Side-chain recognition between an antibody Fv and Haloferax dCTP deaminase

An arginine on a loop of the target offers a binder both a positive charge to pair with and a long aliphatic stem to lie against. The target is dCTP deaminase from Haloferax, possibly just one domain of it, and the binder is an antibody Fv.

Target sequence: MSHTLEIAPYEITTGSTIRHSTLCEEQTVLEIDAQSVRTSSGDQEFVYPREQLALDLSVGRFEVVS

Starting design: VH: EVQLQQSGAELVRPGALVKLSCKASGFTLTHFPVHWVKQRPEQGLEWIGWILPNPGFTIYDPRFRGKASITADTSSNTAYLQLSSLTSEDAAVYYCATESHFTFYNLSYWGQGTTLTVSA VL: DIQMTQSPSSLFASLGGKVTITCKASQDINKFLAWFQHKPGKGPRLLIHYTSRLQPGIPSRFSGSGSGRDYSFSISNLEPEDIATYYCLQVVSGNTFGGGTKLEIK

Numbering runs sequentially along each chain rather than by an antibody convention. Binder residues are marked heavy or light, and all others belong to the target. Every structure and binding outcome here is a computer prediction, with nothing measured.

The arginine, Arg61, initially forms a salt bridge with heavy Glu99 and touches heavy Pro33 and heavy Leu52. The heavy chain also covers the stretch from His20 to Leu23 and a helix bearing Gln52, Leu55, Asp56 and Val59. The light chain lies mainly along the strand around Val47. Each design is made from the current lead, the best so far, and compared with it.

Design 1. As a result of heavy Leu52Trp, in CDR-H2, predicted affinity is neither gained nor lost. The leucine touches only Arg61, whereas the indole also reaches Val59 and Gly60. Heavy His31 leaves Ser21 and heavy Pro55 leaves Val59, which may cancel the benefit of wider coverage. The starting design remains the current lead.

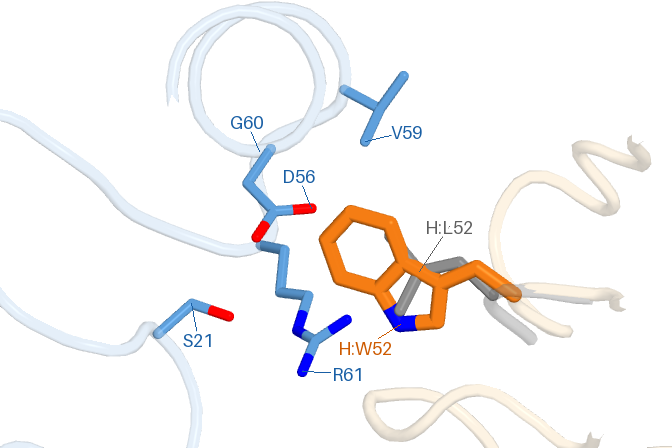
Heavy Leu52Trp near target Val59, Gly60 and Arg61, with the old side chain gray, the new one orange and target residues blue. Here and below, any dashes link polar atoms that lie close in one sampled model; only those that persist from model to model count as bonds in the text.

Design 2. The heavy Pro33Lys variant in CDR-H1, modelled in complex with the target, is seemingly a much stronger binder. Proline merely rests against Arg61. Lysine keeps that contact and reaches the helix, forming a salt bridge with Asp56 and a hydrogen bond with Gln52, which apparently outweigh the like charge of Arg61 nearby. Light Arg53 also gains a hydrogen bond to the Glu45 backbone, and the light Val91 backbone gains one to Gln52. This design becomes the current lead.

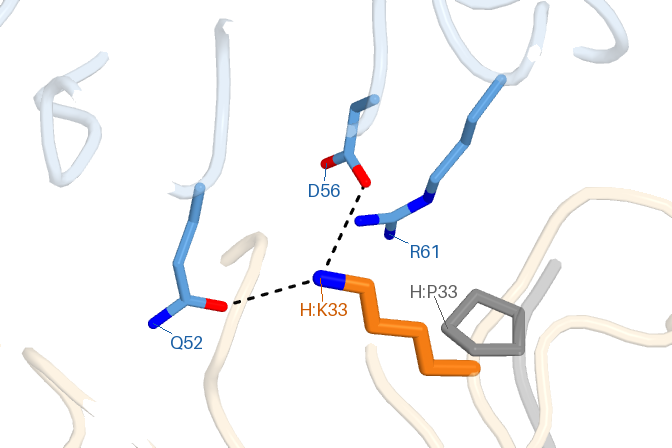
Heavy Pro33Lys with target Gln52, Asp56 and Arg61.

Design 3. Once heavy Phe57Val is made in CDR-H2, the binder is expected to grip the target about as tightly as the current lead does. The ring lies against Leu55 on the helix, while the shorter valine only grazes Val59. That hydrophobic contact seems to contribute little. The change is not kept.

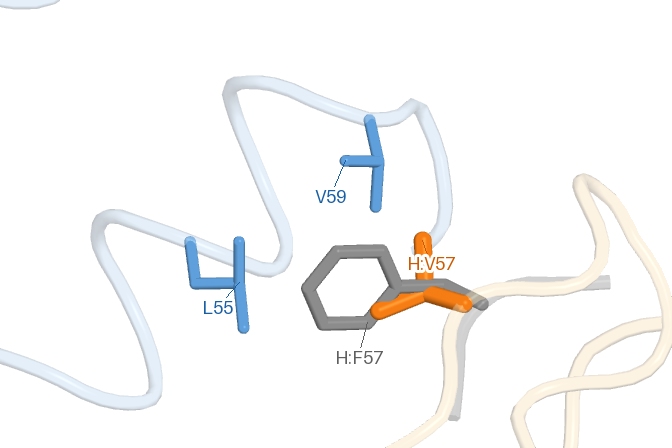
Heavy Phe57Val with target Leu55 and Val59.

Design 4. As a result of light Tyr50Trp, in CDR-L2, predicted affinity falls. Both rings rest on Val47, so the contacts do not explain the loss, although the bulkier indole finds no additional partner. Tyrosine stays.

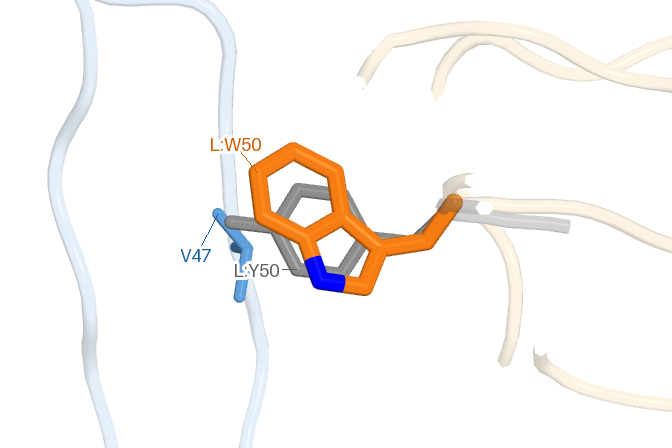
Light Tyr50Trp beside target Val47.

Design 5. Modelled with the target, the light Phe32Leu variant in CDR-L1 appears to bind more weakly. Phenylalanine spans Ser36, Val47, Tyr48 and Pro49, but leucine retains only Pro49, and heavy Phe104 loses Phe46. New hydrogen bonds, from the light Asp28 backbone to Gln35 and from light Asn30 to target Asp33 and Ser36, seem unable to replace the broad face of the ring. The change is dropped.

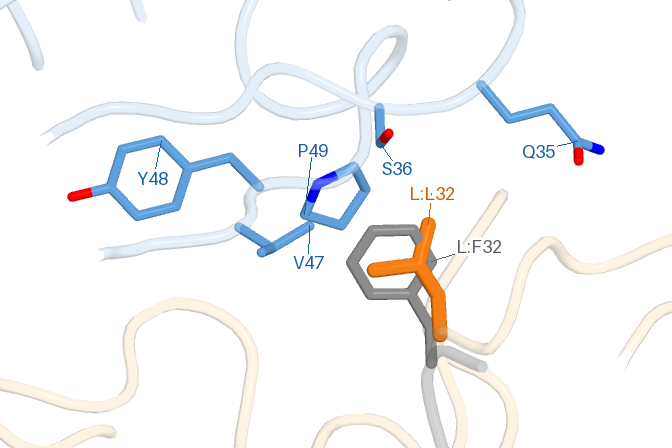
Light Phe32Leu with target Ser36, Val47, Tyr48 and Pro49.

Design 6. Once heavy Glu99Lys is made in CDR-H3, the predicted grip is far looser than that of the current lead. Glutamate pairs with Arg61, and reversing its charge would bring another cation to an arginine that already has heavy Lys33 close by. Repulsion is a likely cause, but the variant's placement is too uncertain for its contacts to be described. Glutamate is retained.

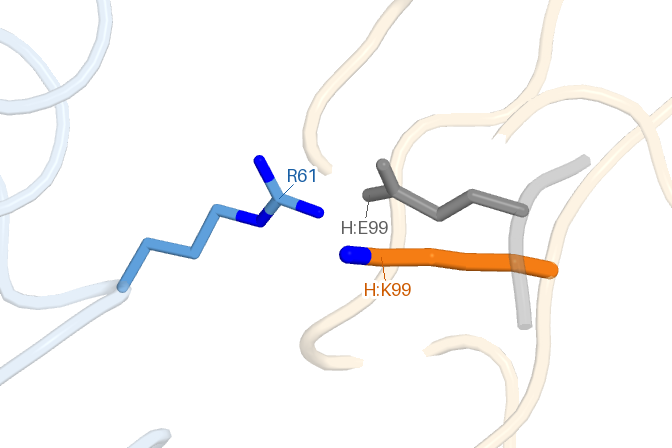
Heavy Glu99Lys, laid onto the earlier design's pose, with target Arg61.

Design 7. With heavy Phe102Tyr, in CDR-H3, computed affinity is essentially unchanged. Phenylalanine brushes Gln44 and Phe46, while tyrosine settles against Gln44. The added hydroxyl makes no hydrogen bond to the target, which may be why it matters so little. The current lead stands.

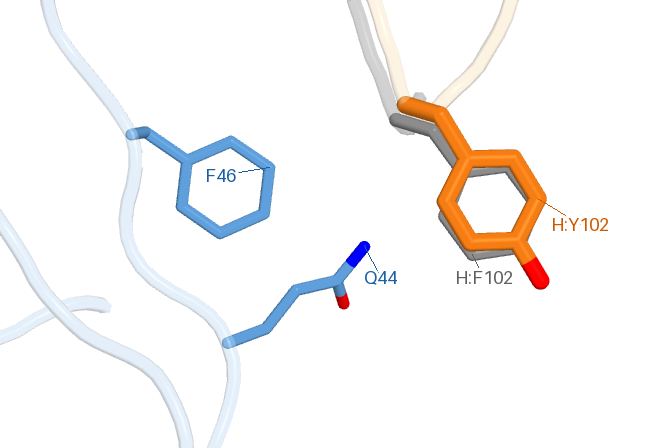
Heavy Phe102Tyr with target Gln44 and Phe46.

Design 8. The light Tyr50Asn variant is, in the modelled complex, seemingly a weaker binder. The small amide scarcely reaches Val47, where the ring sat, and light Arg53 loses both its salt bridge and its backbone hydrogen bond with Glu45. Tyrosine may therefore help position this part of CDR-L2 as well as cover the valine. It is kept.

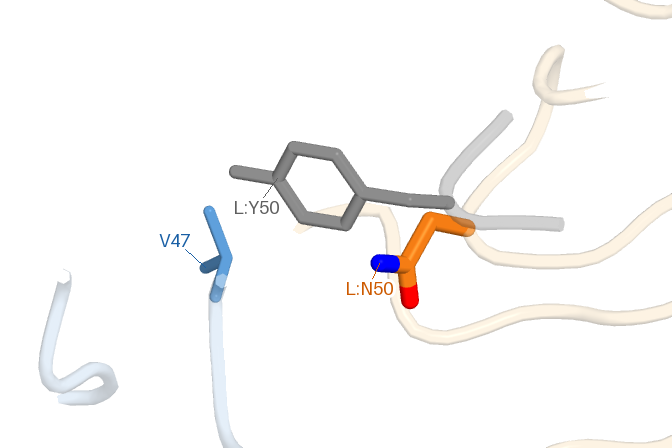
Light Tyr50Asn beside target Val47.

Design 9. Once heavy Tyr105Arg is made in CDR-H3, the binder should, by prediction, hold about as tightly as the current lead. Tyrosine contacts Tyr48, Pro49, Gln52 and Asp56 and hydrogen-bonds to the last of these. Arginine gives all this up for a glancing touch on Phe46, so the tyrosine's extensive contacts seem to bring little net benefit. The change is not adopted.

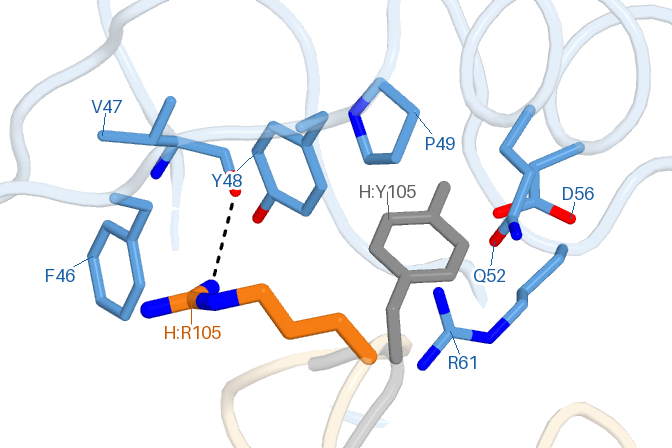
Heavy Tyr105Arg with target Phe46, Tyr48, Pro49, Gln52 and Asp56.

Design 10. As a result of heavy Leu52Arg, modelled affinity declines. Like leucine, the arginine lies against Arg61, but it brings a like charge that probably repels. CDR-H1 contacts also change: heavy Phe32 leaves His20 and Thr22, and heavy His31 trades Ser21 for Leu23. A new contact between heavy Phe104 and Arg61 does not appear to compensate. Leucine stays.

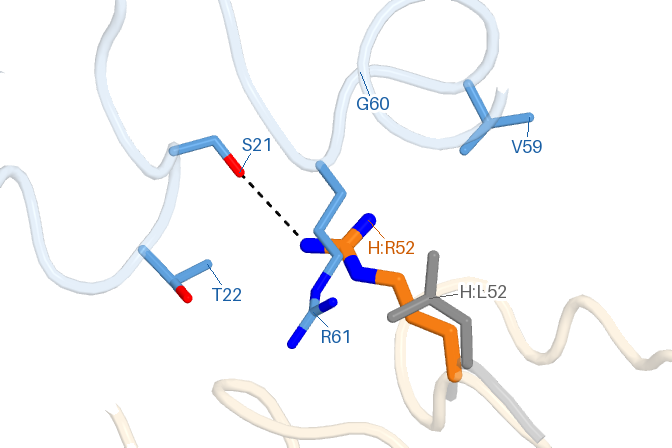
Heavy Leu52Arg with target Ser21, Thr22, Val59, Gly60 and Arg61.

Design 11. In its computed complex, the light Phe32Thr variant looks a much weaker binder. Threonine keeps Pro49 but loses Ser36, Val47 and Tyr48, and light Arg53 loses its hydrogen bond to the Glu45 backbone. Being smaller and more polar than leucine, it is plausibly an even poorer substitute for the ring on this largely hydrophobic patch. The change is discarded.

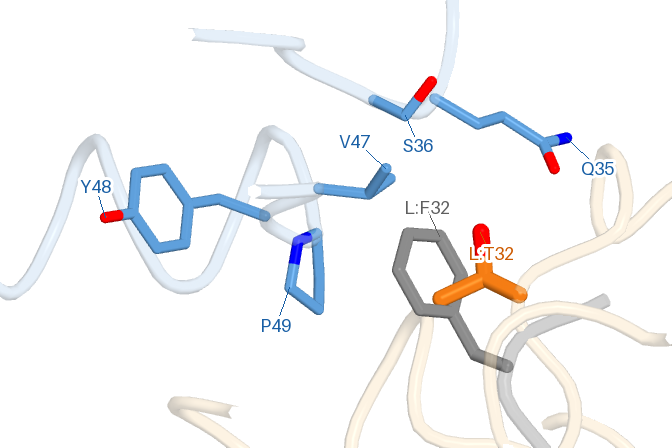
Light Phe32Thr with target Ser36, Val47, Tyr48 and Pro49.

Design 12. Once light Phe32Tyr is made, the binder is predicted to grip more loosely than the current lead. The ring still covers Val47, Tyr48 and Pro49, and the residue now hydrogen-bonds to Ser36 and the Tyr48 backbone. These contacts do not account for the decline, though stripping water from a hydroxyl can cost more than its new bonds return. Phenylalanine remains.

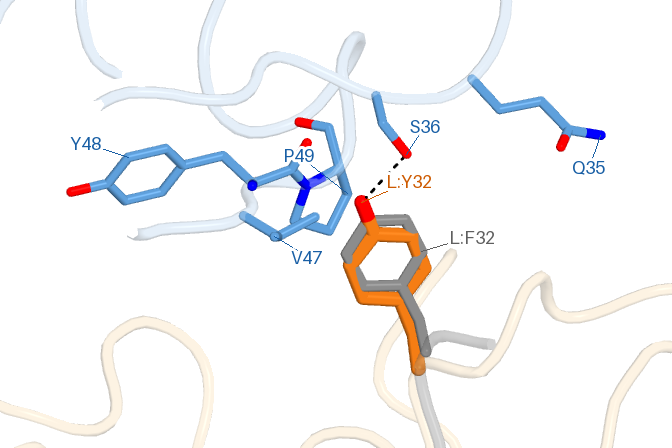
Light Phe32Tyr with target Ser36, Val47, Tyr48 and Pro49.

Design 13. Following light Tyr50Arg, predicted affinity drops. Arginine makes only marginal contact with Val47 and, as with asparagine, light Arg53 loses both links to Glu45. Heavy Phe104 also leaves Phe46, while the light Asp28 backbone gains a hydrogen bond to Gln35. A flexible, charged side chain seems a poor cover for the valine, and the current lead is unchanged.

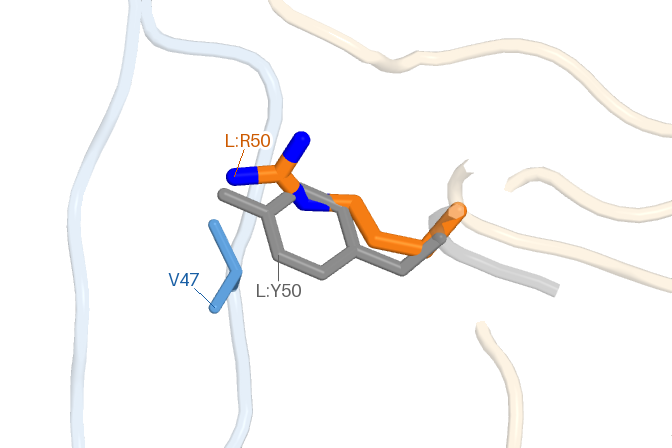
Light Tyr50Arg beside target Val47.

Design 14. The heavy Phe32Tyr variant in CDR-H1, modelled against the target, appears to be a weaker binder. Phenylalanine nestles against His20, Thr22 and Leu23, whereas tyrosine only skims Leu23 and Arg61, suggesting that the hydroxyl is poorly accommodated. The contacts of heavy His31 with Ser21 and heavy Phe104 with Phe46 disappear, as does the light Arg53 salt bridge. Heavy Phe104 gains Arg61 and light Asp28 gains Gln35, apparently to little effect. The change is not kept.

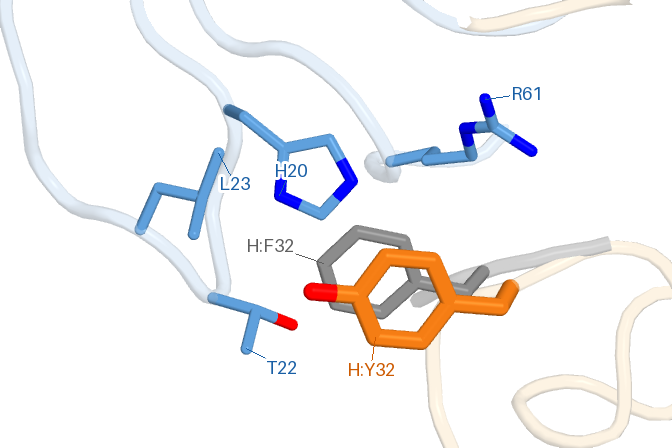
Heavy Phe32Tyr with target His20, Thr22, Leu23 and Arg61.

Design 15. Once heavy His31Asp is made in CDR-H1, the expected grip is looser than that of the current lead. Backbone hydrogen bonds to His20 and Arg61 persist. Aspartate exchanges the histidine's contact with Ser21 for contacts with His20 and Thr22, including a hydrogen bond to the threonine, and heavy Pro55 leaves Val59. The cause is unclear, although the carboxylate forms no salt bridge to offset its desolvation. Histidine stays.

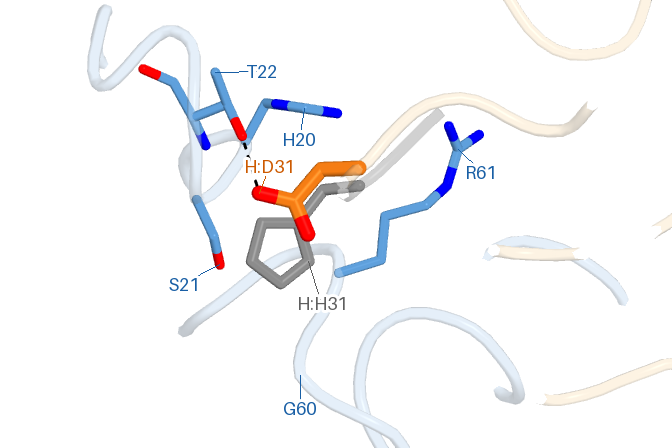
Heavy His31Asp with target His20, Ser21, Thr22 and Arg61.

Design 16. As a result of heavy Tyr105Ser, predicted affinity is gained. The tyrosine's contacts with Tyr48, Pro49, Gln52 and Asp56 vanish, and serine makes no lasting contact of its own. Hydrogen bonds appear from the heavy Phe102 backbone to Gln44 and from light Asn30 to Gln35, while heavy His101 leaves Leu23 and light Val91 loses its bond to Gln52. A small residue may let the loops settle in a way that neither tyrosine nor arginine allows. This design becomes the current lead.

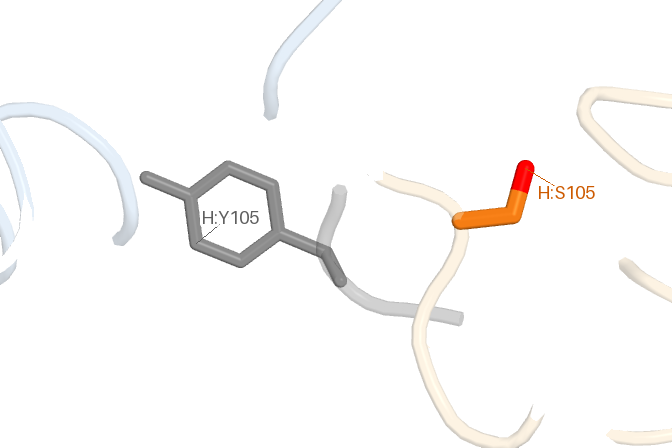
Heavy Tyr105Ser, with the old binder laid onto the new pose and no target residue near enough to be drawn.

Design 17. The heavy Leu52Trp variant, now modelled with heavy Lys33 and heavy Ser105 present, is seemingly a weaker binder. Leucine here already reaches Val59 and Arg61, so the indole adds only Gly60. Heavy Phe32 leaves His20 and Thr22, heavy His31 moves from Ser21 to Thr22 and Leu23, and heavy His101 regains Leu23. A change that was neutral in design 1 may now disturb CDR-H1 more while offering less new coverage. Leucine is retained.

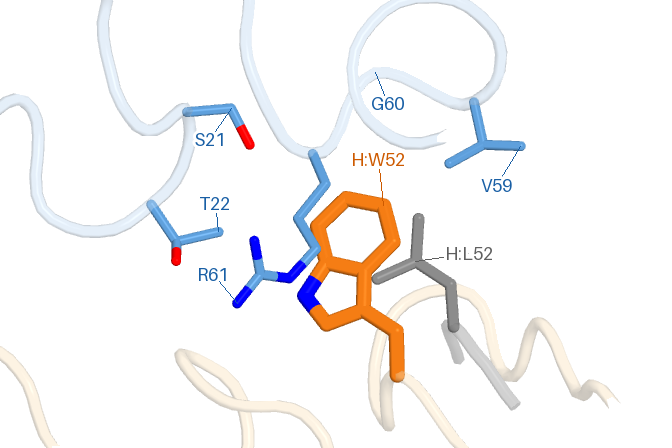
Heavy Leu52Trp with target Ser21, Thr22, Val59, Gly60 and Arg61.

Design 18. Once light Tyr50Lys is made, the binder is predicted to grip far more loosely than the current lead. Lysine still lies against Val47, yet light Arg53 again loses its salt bridge and backbone hydrogen bond with Glu45. Touching the valine is seemingly not enough, though the contacts do not explain why this loss is so large. The change is dropped.

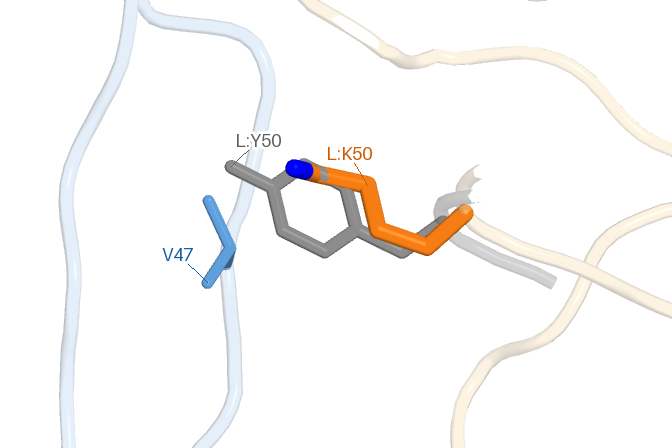
Light Tyr50Lys beside target Val47.

The best design overall is design 16, which carries heavy Pro33Lys and heavy Tyr105Ser. It is predicted to bind far more strongly than the starting design, and its interface is modelled with confidence.

Final design: VH: EVQLQQSGAELVRPGALVKLSCKASGFTLTHFKVHWVKQRPEQGLEWIGWILPNPGFTIYDPRFRGKASITADTSSNTAYLQLSSLTSEDAAVYYCATESHFTFSNLSYWGQGTTLTVSA VL: DIQMTQSPSSLFASLGGKVTITCKASQDINKFLAWFQHKPGKGPRLLIHYTSRLQPGIPSRFSGSGSGRDYSFSISNLEPEDIATYYCLQVVSGNTFGGGTKLEIK

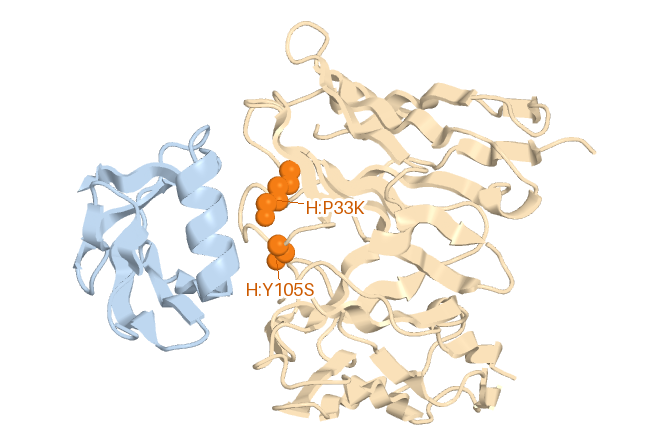
The whole final complex, with the target pale blue, the binder pale orange and the side chains that differ from the start as orange spheres.

For this target, the predictions favor complementary charges around Arg61 and the helix: heavy Glu99 paired with the arginine and heavy Lys33 reaching Asp56. Positive charge is disfavored at heavy 99 and heavy 52, where a neutral, medium-sized leucine fits. On the strand, they favor phenylalanine at light 32 across Val47, Tyr48 and Pro49, and tyrosine at light 50, with light Arg53 engaging Glu45. Smaller side chains at either aromatic position are to be avoided, as are tryptophan and basic residues at light 50.

Along His20 to Leu23, the predictions favor heavy His31 and heavy Phe32, and adding a hydroxyl to either the heavy or the light Phe32 is unfavorable. Heavy Phe104 lies against His20, Leu23, Phe46 and Phe62, but its importance is untested. Heavy 57 and heavy 102 tolerate the changes tried, and at heavy 105 the predictions favor a small serine, even at the price of the contacts a larger residue makes.